# Fitting a minibinder to a nuclear pore complex subunit

A tyrosine sits on one of the target's helices, its broad ring offering a surface for packing and its hydroxyl a partner for hydrogen bonds. Nearby lie a valine, a phenylalanine and many charged side chains. The target is a Flavobacteriales protein annotated as a nuclear pore complex subunit, possibly just one domain of it.

Target sequence: MQKLFIQGSKITPEISGDPESGQIQIIGRSIPENATGFYKPLLDWINSYKKEPNSKTQLSFHLDYLNSISQKIIYDILEQMVEVNSKSELIVLWKYDEDDEEILDEGKVFKSRFDLDFQLVEVPDN

Starting design, a 66-residue minibinder: AGRRRRRRRRRRRRRLRLLIFIILLYILDLMRRRRRNGEGEEEEEEEAEAEFMRIFQILERLIERA

Predicted complex (target, then binder):
């Protein structure tokens, strides 16, 4: 199965997925004008990946803003990743910049809703 | 004086956004529990989710303007 790469913009995150390393990354800002269309390639990729996932998977988020539809789509991603966790090791990293109380709080809420190894990771400002 | 008012407004907006996010996830949990129970209305549930998401998007815009 192929690697995934979606270039980020001012309003959409950069997305990468590597089935050989098990690394999946979502980085940037998420306020897409067409959220369903933007995220469809990632959700399709995850749907294929979860059938035979890597023995170790790391899903990382490093976002500085999420709108409501993006929050719902992240819920969808995490729901799909529960199936990955049933087949192999999964670690979810929720990265937040120092002083970003809003992103940290959102991570805490996601963590509370899913039975996953979900780690809140502060990224220093230097 | 304007600095204190801006800080207080920003904290209130953040708290409202967090509350709405918590409610969104609670509603998603309820809807997905119904789907997992095999009630067979996938198309109707997708329409209901879309309707709820429009409501949350409206609330989001109102908070941003506050």
């Amino acid at each position: 199965m192929q690697k995934l790469f979606i270039q980020g913009s001012k309003i959409t995150p950069e997305i990468s997925g590597d089935p050989e390393s098990g690394q999946i990354q979502i980085i940037g800002r998420s306020i897409p004008e067409n959220a369903t269309g933007f995220y469809k390639p990632l959700l399709d990729w995850i749907n294929s990946y979860k059938k035979e996932p890597n023995s170790k998977t790391q899903l990382s988020f490093h976002l500085d803003y999420l709108n409501s539809i993006s929050q719902k789509i992240i819920y969808d991603i995490l729901e799909q990743m529960v199936e990955v966790n049933s087949k192999s090791e999964l670690i979810v990293l929720w990265k937040y910049d120092e002083d970003d109380e809003e992103i940290l709080d959102e991570g805490k809420v996601f963590k509370s809703r899913f039975d996953l190894d979900f780690q809140l990771v502060e990224v220093p400002d230097n | 004086a304007g600095r204190r008012r801006r800080r207080r407004r920003r904290r209130r907006r953040r708290r409202l956004r967090l509350l709405i996010f918590i409610i969104l996830l609670y509603i998603l949990d309820l809807m997905r529990r119904r789907r997992r129970n095999g009630e067979g209305e996938e198309e109707e549930e997708e329409e209901a989710e879309a309707e709820f998401m429009r409501i949350f998007q409206i609330l989001e815009r109102l908070i941003e303007r506050a």

All structures and changes in binding here are computed, and none is measured.

The binder's first helix runs past target Glu102, Val109, Phe110 and that tyrosine, Tyr75. Its second helix lies by the target's Tyr65 to Lys72 stretch. Each step mutates the binder and is compared with the current lead, initially the starting design.

## Step 1: Phe21Tyr, Leu24Glu, Glu64Trp

Problem: What happens when the first helix gains a hydroxyl and an acid, and the second a tryptophan?

Solution: Predicted affinity is far lower, and the binder has no reliable placement. In the current lead, Phe21 rests against target Gln71, Glu106, Val109 and Phe110, while Glu64 hydrogen-bonds to target Tyr65. Burying a hydroxyl at that partly greasy patch may be costly, though any of the mutations could contribute.

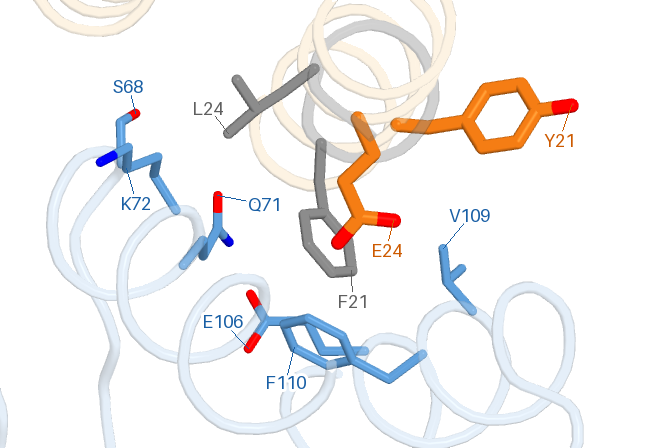
Phe21Tyr and Leu24Glu overlaid on the earlier pose near target Gln71, Lys72 and Phe110, with old side chains gray, new ones orange and target residues blue. The close-ups each come from a single predicted structure, whose polar contacts are dashed; the description keeps to bonds found in a majority of the models.

## Step 2: Leu18Ile, Leu25Arg, Glu60Lys

Problem: How does the binder respond to a reshaped leucine and two new positive charges?

Solution: It ranks far worse and adopts a different pose. Leu25 nestles among target Tyr75, Val109, Phe110 and Arg113, whereas Arg25 pairs with target Glu33. Ile18 leaves target Asp105 for Arg29 and Tyr65, and Lys60 finds no lasting partner. A charge at 25 plausibly suits the original hydrophobic patch poorly.

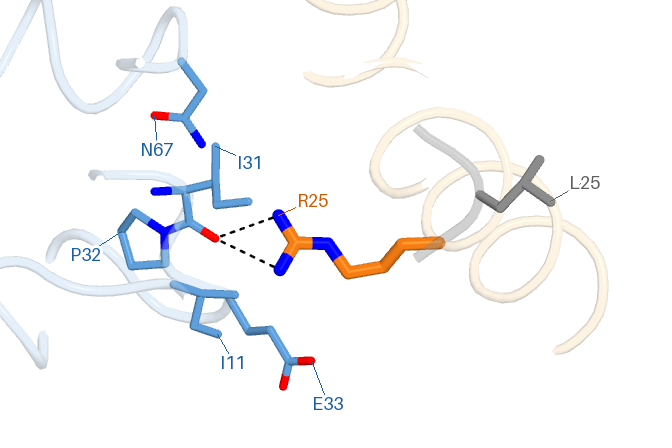
Leu25Arg with the binders superimposed, near target Ile31, Pro32 and Glu33.

## Step 3: Leu24Phe, Phe56Trp, Glu60Lys

Problem: What do larger aromatics and a charge reversal do?

Solution: Predicted affinity decreases. Phe24 leans on target Gln71 and Lys72, which leucine only grazes, while Trp56 stays peripheral. Lys60 loses the glutamate's hydrogen bond to the backbone of target Ser68, a bond that an amine cannot accept. Binder Arg17 also lets go of target Tyr65 and Leu66, so a weaker hold on this loop may be the cost.

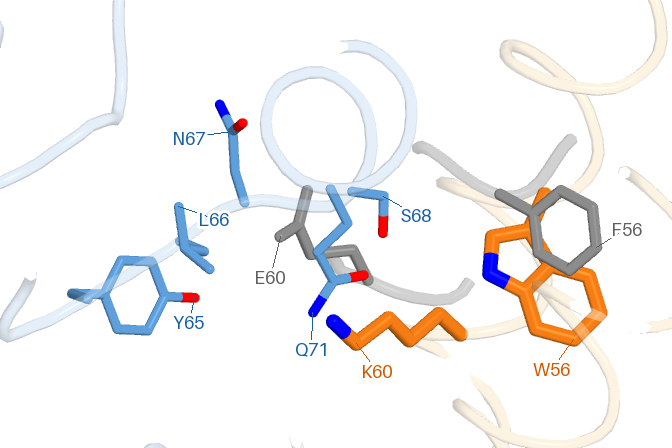
Glu60Lys and Phe56Trp beside target Asn67, Ser68 and Gln71.

## Step 4: Arg14Asn, Asp29Trp, Glu49Trp

Problem: How does trading three charges for neutral side chains play out?

Solution: The variant is expected to be a much weaker binder, with no dependable pose. The original residues form salt bridges to the target: Arg14 to Glu101, Asp29 to Arg113 and Glu49 to Lys72. Losing them together while adding two bulky rings may be too disruptive.

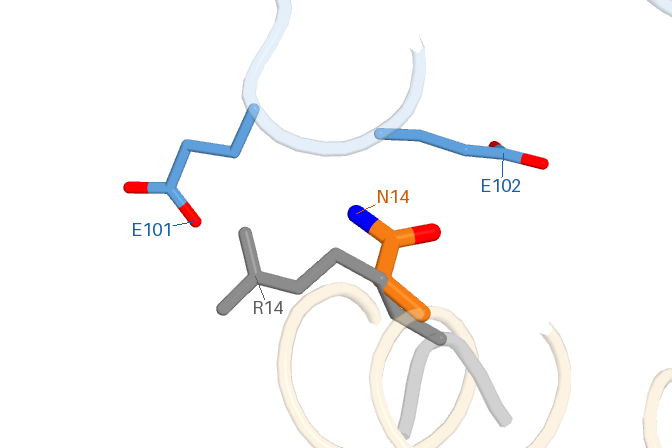
Arg14Asn beside target Glu101 and Glu102.

## Step 5: Phe21Met, Leu24Met, Tyr26Glu, Glu64Leu

Problem: What follows from two flexible methionines, an added acid and a removed one?

Solution: Predicted affinity is about the same, so the current lead stays. Met21 reaches the same target residues as phenylalanine, suggesting that a ring is optional. Met24 settles against target Ser68, Gln71 and Lys72, and Glu26 pairs with target Arg113. Leu64 gives up the bond to target Tyr65, and packing on Tyr75 thins, so gains and losses may cancel.

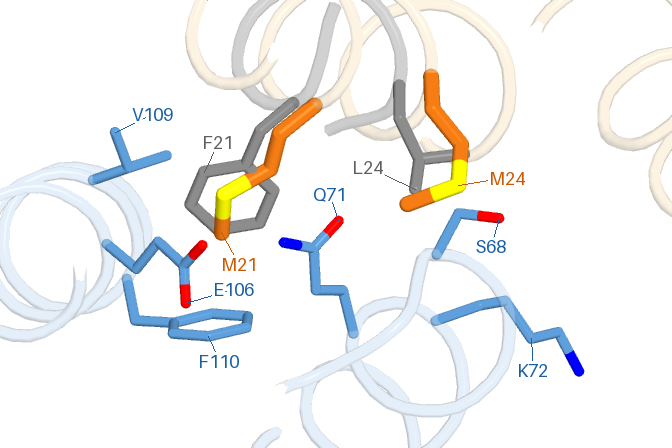
Phe21Met and Leu24Met near target Gln71, Lys72, Val109 and Phe110.

## Step 6: Arg14Ile, Phe21Ser, Phe56Arg

Problem: What if both phenylalanines turn polar and an arginine turns hydrophobic?

Solution: The design underperforms badly in silico, and its position is uncertain. Serine is probably too small to cover target Val109 and Phe110 as Phe21 does, and isoleucine cannot replace Arg14's salt bridge to target Glu101. Phe56 has little contact to lose.

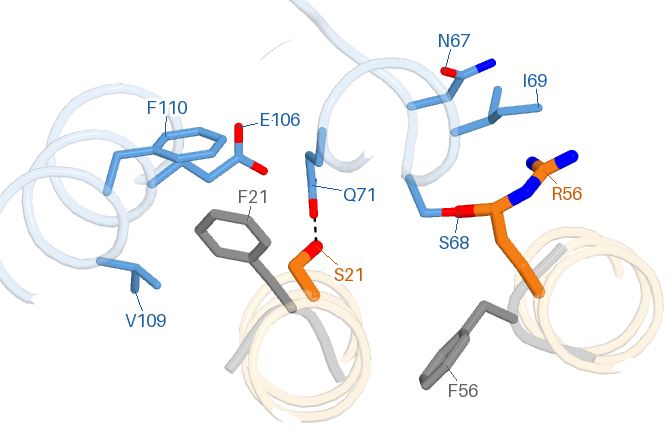
Phe21Ser and Phe56Arg near target Ser68, Val109 and Phe110.

## Step 7: Leu25Ile, Arg32Tyr, Glu49Ile

Problem: How do a leucine isomer and two fewer charges compare?

Solution: The ranking is essentially unchanged, and the mutations are set aside. Ile25 keeps leucine's target neighbours. Tyr32 lies against target Tyr75 and hydrogen-bonds to Asp76, replacing salt bridges to Asp76 and Glu79, while Ile49 drops the one to target Lys72. These charge pairs appear negotiable, perhaps because water competes for them.

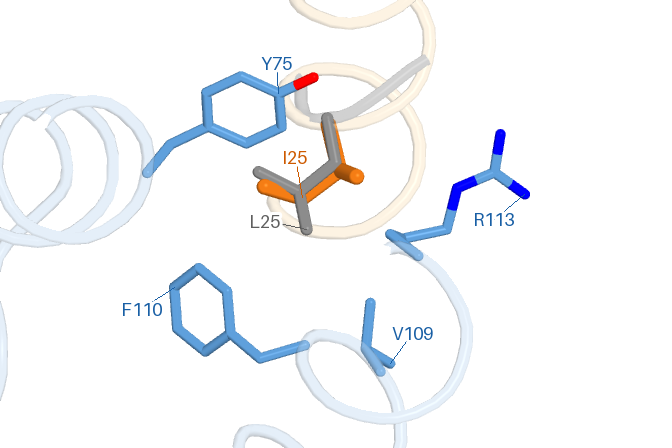
Leu25Ile among target Tyr75, Val109, Phe110 and Arg113.

## Step 8: Arg14His, Phe21Leu, Leu24His, Asp29Met

Problem: Where do two histidines, a leucine and a methionine on the first helix leave the design?

Solution: Predicted affinity is much lower. His14 trades the salt bridge to target Glu101 for a hydrogen bond to Asp105, Leu21 keeps phenylalanine's partners, and His24 meets target Lys72. Met29 loses aspartate's links to target Tyr75 and Arg113, while binder Leu25 slips off target Val109. Those losses may matter, but no mutation is isolated.

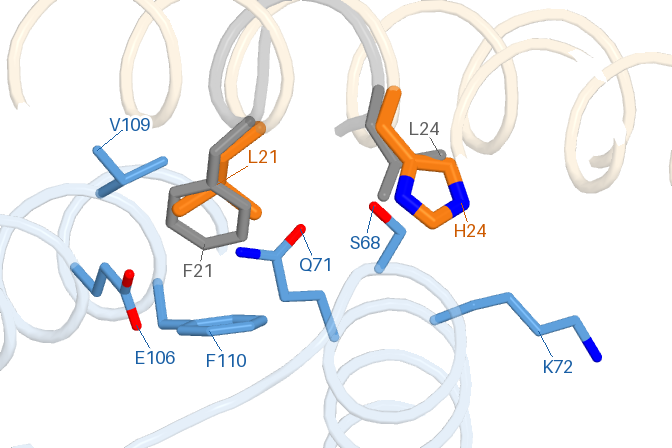
Phe21Leu and Leu24His near target Lys72, Val109 and Phe110.

## Step 9: Arg14Asn, Leu24Glu, Glu60Ala

Problem: What comes of shortening two charged residues and making a leucine acidic?

Solution: The variant ranks far worse, and no convincing pose emerges. Asn14 cannot form a salt bridge with target Glu101, and Ala60's methyl cannot hydrogen-bond to target Ser68. Arg14Asn and Leu24Glu each recur from earlier large drops, always alongside other mutations.

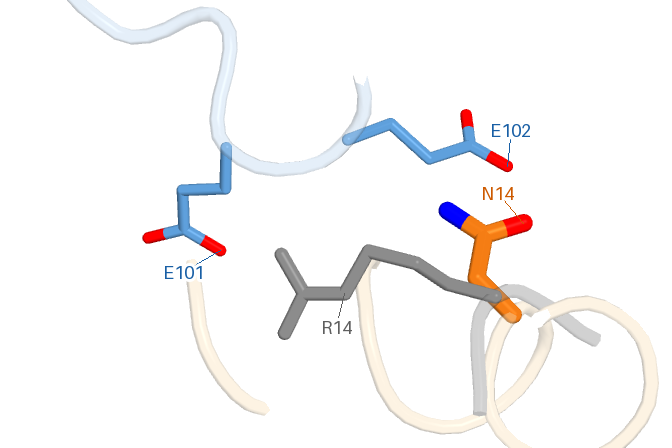
Arg14Asn overlaid on the earlier pose, beside target Glu101 and Glu102.

## Step 10: Phe21Met, Met31Ile, Arg32Gly

Problem: What is the effect of two hydrophobic swaps and a glycine within the first helix?

Solution: Predicted affinity holds roughly level, and the current lead remains. Met21 again covers phenylalanine's patch, and position 31 has no regular partner before or after. Gly32 abandons the salt bridges to target Asp76 and Glu79, further evidence that Arg32 is dispensable.

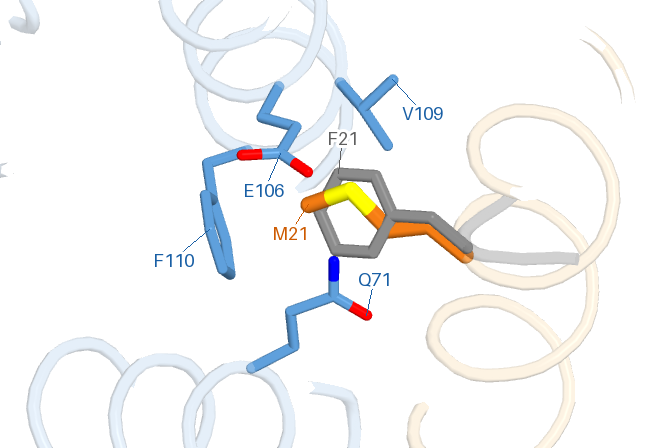
Phe21Met among target Gln71, Glu106, Val109 and Phe110.

## Step 11: Arg14His, Phe21Met, Tyr26Ala

Problem: How does the first helix fare with three smaller side chains?

Solution: Predicted affinity increases, and this variant becomes the current lead. His14 sits against target Glu102 and hydrogen-bonds to Asp105, Met21 retains phenylalanine's contacts, and Ala26, like tyrosine, only brushes target Arg113. Binder Leu18 now also reaches target Glu106 and Val109. A closer fit is plausible, but Leu18 gains those contacts in step 5 too, with no net benefit. The credit belongs to the combination.

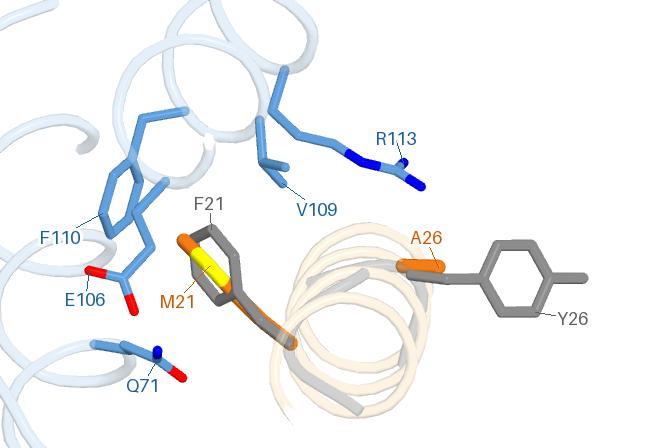
Phe21Met and Tyr26Ala near target Val109, Phe110 and Arg113.

## Step 12: Arg3Ser, Asp29Glu, Leu62Ala

Problem: What changes with a longer acid and trimmed side chains near both ends?

Solution: The variant ranks about the same and is not kept. Glu29 preserves the salt bridge to target Arg113 but loses the hydrogen bond to Tyr75, suggesting that the charge matters more. Positions 3 and 62 stay out of sustained contact.

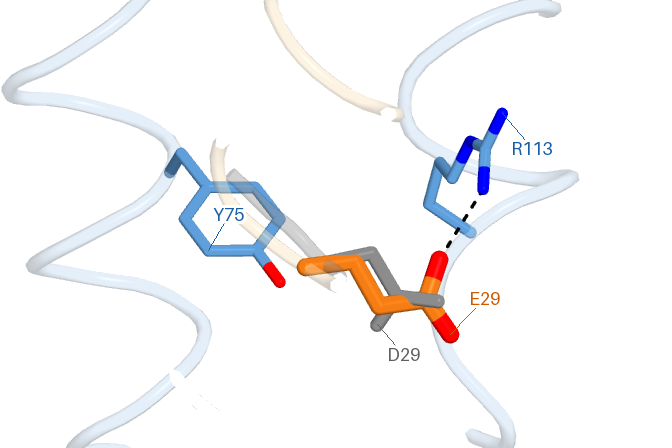
Asp29Glu beside target Tyr75 and Arg113.

## Step 13: Arg10Glu, Leu18Gln, Leu24Val

Problem: How do a reversed charge, a polar swap and a shorter hydrophobe add up?

Solution: A much weaker binder is expected. Glu10 loses Arg10's salt bridge to target Glu102 and brings negative charge toward an acidic surface. Gln18 only skims target Asp105, giving up leucine's packing on Glu106 and Val109, and Val24 loses what little contact leucine has. The first two changes look the likelier causes.

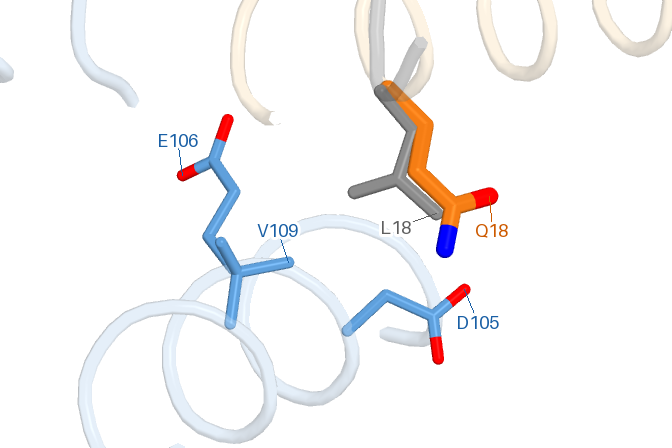
Leu18Gln near target Asp105, Glu106 and Val109.

## Step 14: Arg10Gln, Leu18Ile, Ala26Leu, Glu64Arg

Problem: What results from neutralizing one charge, reversing another and altering two hydrophobes?

Solution: Predicted affinity is lower. Gln10 and Arg64 lose their predecessors' links to target Glu102 and Tyr65, while Leu26 remains marginal. Ile18 keeps target Asp105 and Glu106 but misses Val109, perhaps because it branches nearer the backbone. Added contacts from binder His14 and Arg17 apparently do not compensate.

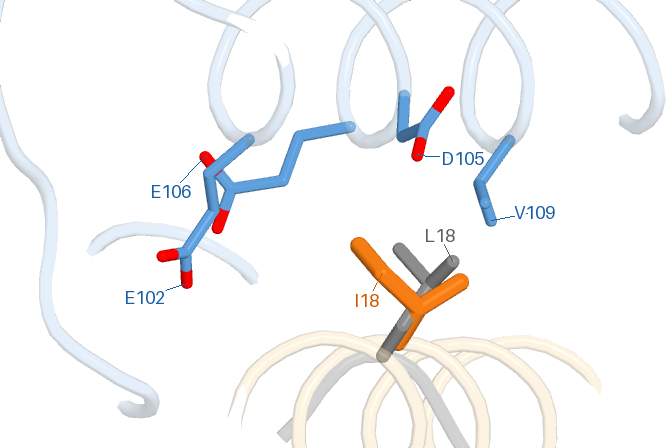
Leu18Ile near target Asp105, Glu106 and Val109.

## Step 15: Met21Leu, Leu25Pro, Glu64Arg

Problem: How does the design take a mid-helix proline, a branched hydrophobe and a charge reversal?

Solution: Predicted affinity decreases sharply, leaving no trustworthy pose. Proline lacks a backbone amide hydrogen and could distort the helix just where Leu25 meets target Tyr75 and Phe110. Leu21 and Arg64 also appear in earlier lower-ranked variants, so they may share the blame.

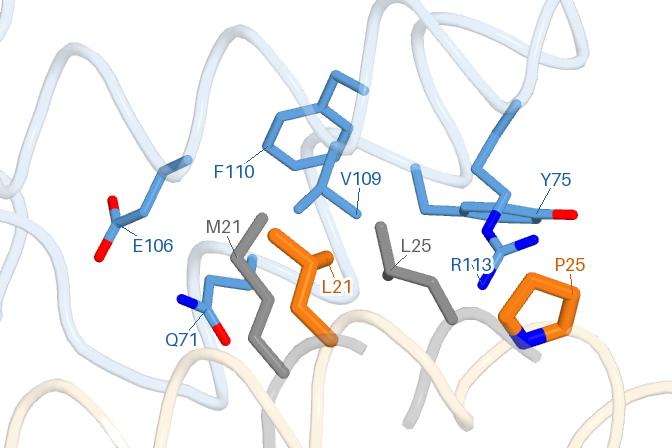
Met21Leu and Leu25Pro near target Tyr75, Val109 and Phe110.

## Step 16: Arg17Lys, Met21Glu, Gln57Phe, Glu64Gln

Problem: What do two conservative swaps do alongside a new acid and a new ring?

Solution: The design ranks far worse, with its placement unresolved. Glu21 would put a charge against target Val109 and Phe110, next to the like-charged Glu106. Lysine may also struggle to match Arg17, which both bonds to the backbone of target Leu66 and pairs with Glu106. The effects at 57 and 64 are unclear.

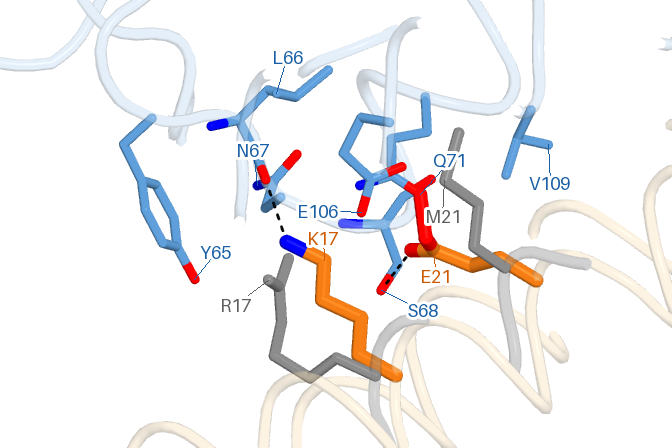
Met21Glu and Arg17Lys near target Tyr65, Leu66, Glu106 and Val109.

## Step 17: Arg10Ile, Leu18Val, Leu24Ile, Arg32Lys

Problem: What happens with three beta-branched residues and a lysine in the first helix?

Solution: This variant strongly underperforms in silico. Ile10 loses the salt bridge to target Glu102, Val18 scarcely reaches target Asp105 and Val109, and Ile24 stays peripheral. Lys32 touches target Glu79 without a salt bridge, and binder Arg36 loses its own. Since position 32 tolerates even glycine in step 10, the changes at 10 and 18 are likelier explanations.

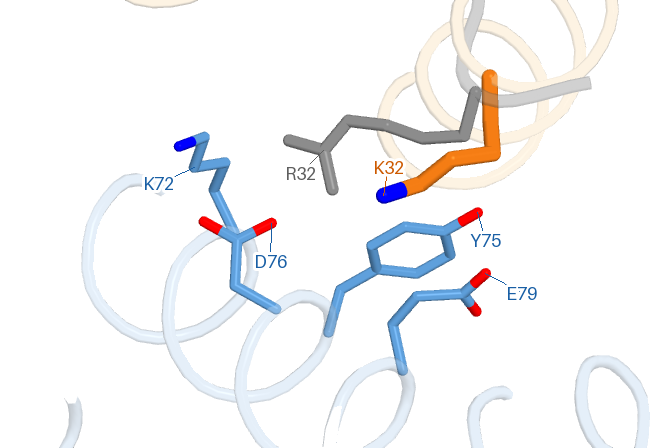
Arg32Lys near target Tyr75, Asp76 and Glu79.

## Step 18: Ile20Leu, Asp29Glu, Glu41Thr, Phe56Val

Problem: What is the result of modest swaps across both helices and their connecting loop?

Solution: Predicted affinity is higher, and all four mutations are kept. Leu20 now grazes target Ser68, and binder Leu24 settles against it. Glu29 holds target Arg113 without aspartate's bond to Tyr75, Val56 stays marginal, and Thr41 has no stable partner. These small shifts do not clearly explain the gain, especially as Asp29Glu is part of a neutral result in step 12.

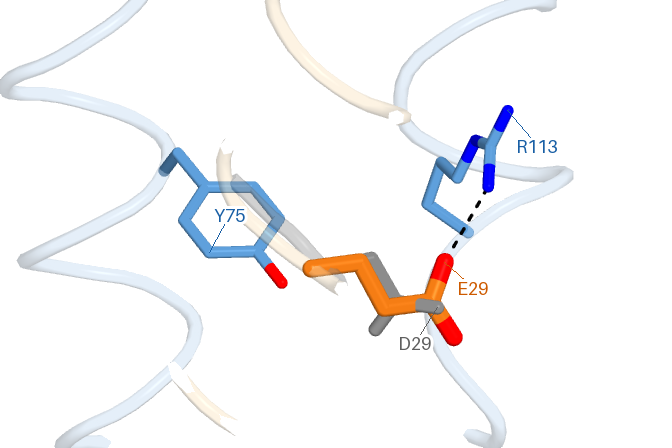
Asp29Glu alongside target Tyr75 and Arg113.

## What this target wants

The best design combines the mutations of steps 11 and 18 and is expected to be a far stronger binder than the start, with a confidently modelled interface.

Final sequence: AGRRRRRRRRRRRHRLRLLLMIILLAILELMRRRRRNGEGTEEEEEEAEAEFMRIVQILERLIERA

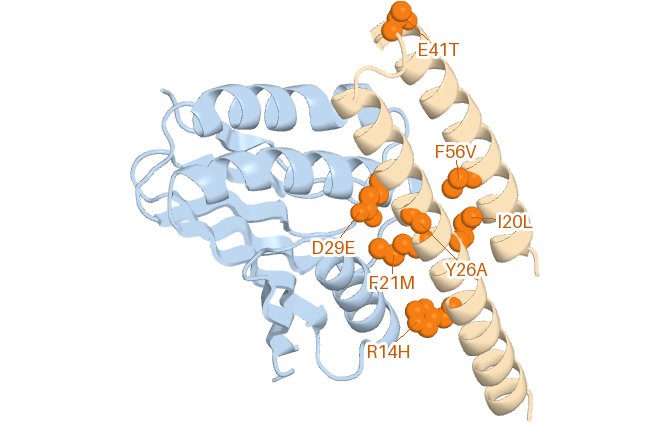
The final complex, with the target pale blue, the binder pale orange and side chains that differ from the start as orange spheres.

Because mutations always come in groups, single-position preferences are inferences. The predictions favor an unbroken first helix with a hydrophobic stripe at binder positions 18, 21, 22, 25 and 28, covering target Val109, Phe110 and Tyr75. Leucine suits 18, methionine or phenylalanine 21, and leucine or isoleucine 25.

Around that stripe, they favor binder Arg10, His14 and Arg17 facing target Glu102, Asp105 and Glu106, and an acid at 29 facing target Arg113. On the second helix, Glu60 hydrogen-bonds to target Ser68, and the more replaceable Glu64 to Tyr65. Binder positions 26, 32 and 49 look forgiving.

The predictions disfavor polar or charged residues in the stripe, proline at 25, beta-branching at 18, an acid at 24, and removal of the charge at 10, 29 or 60.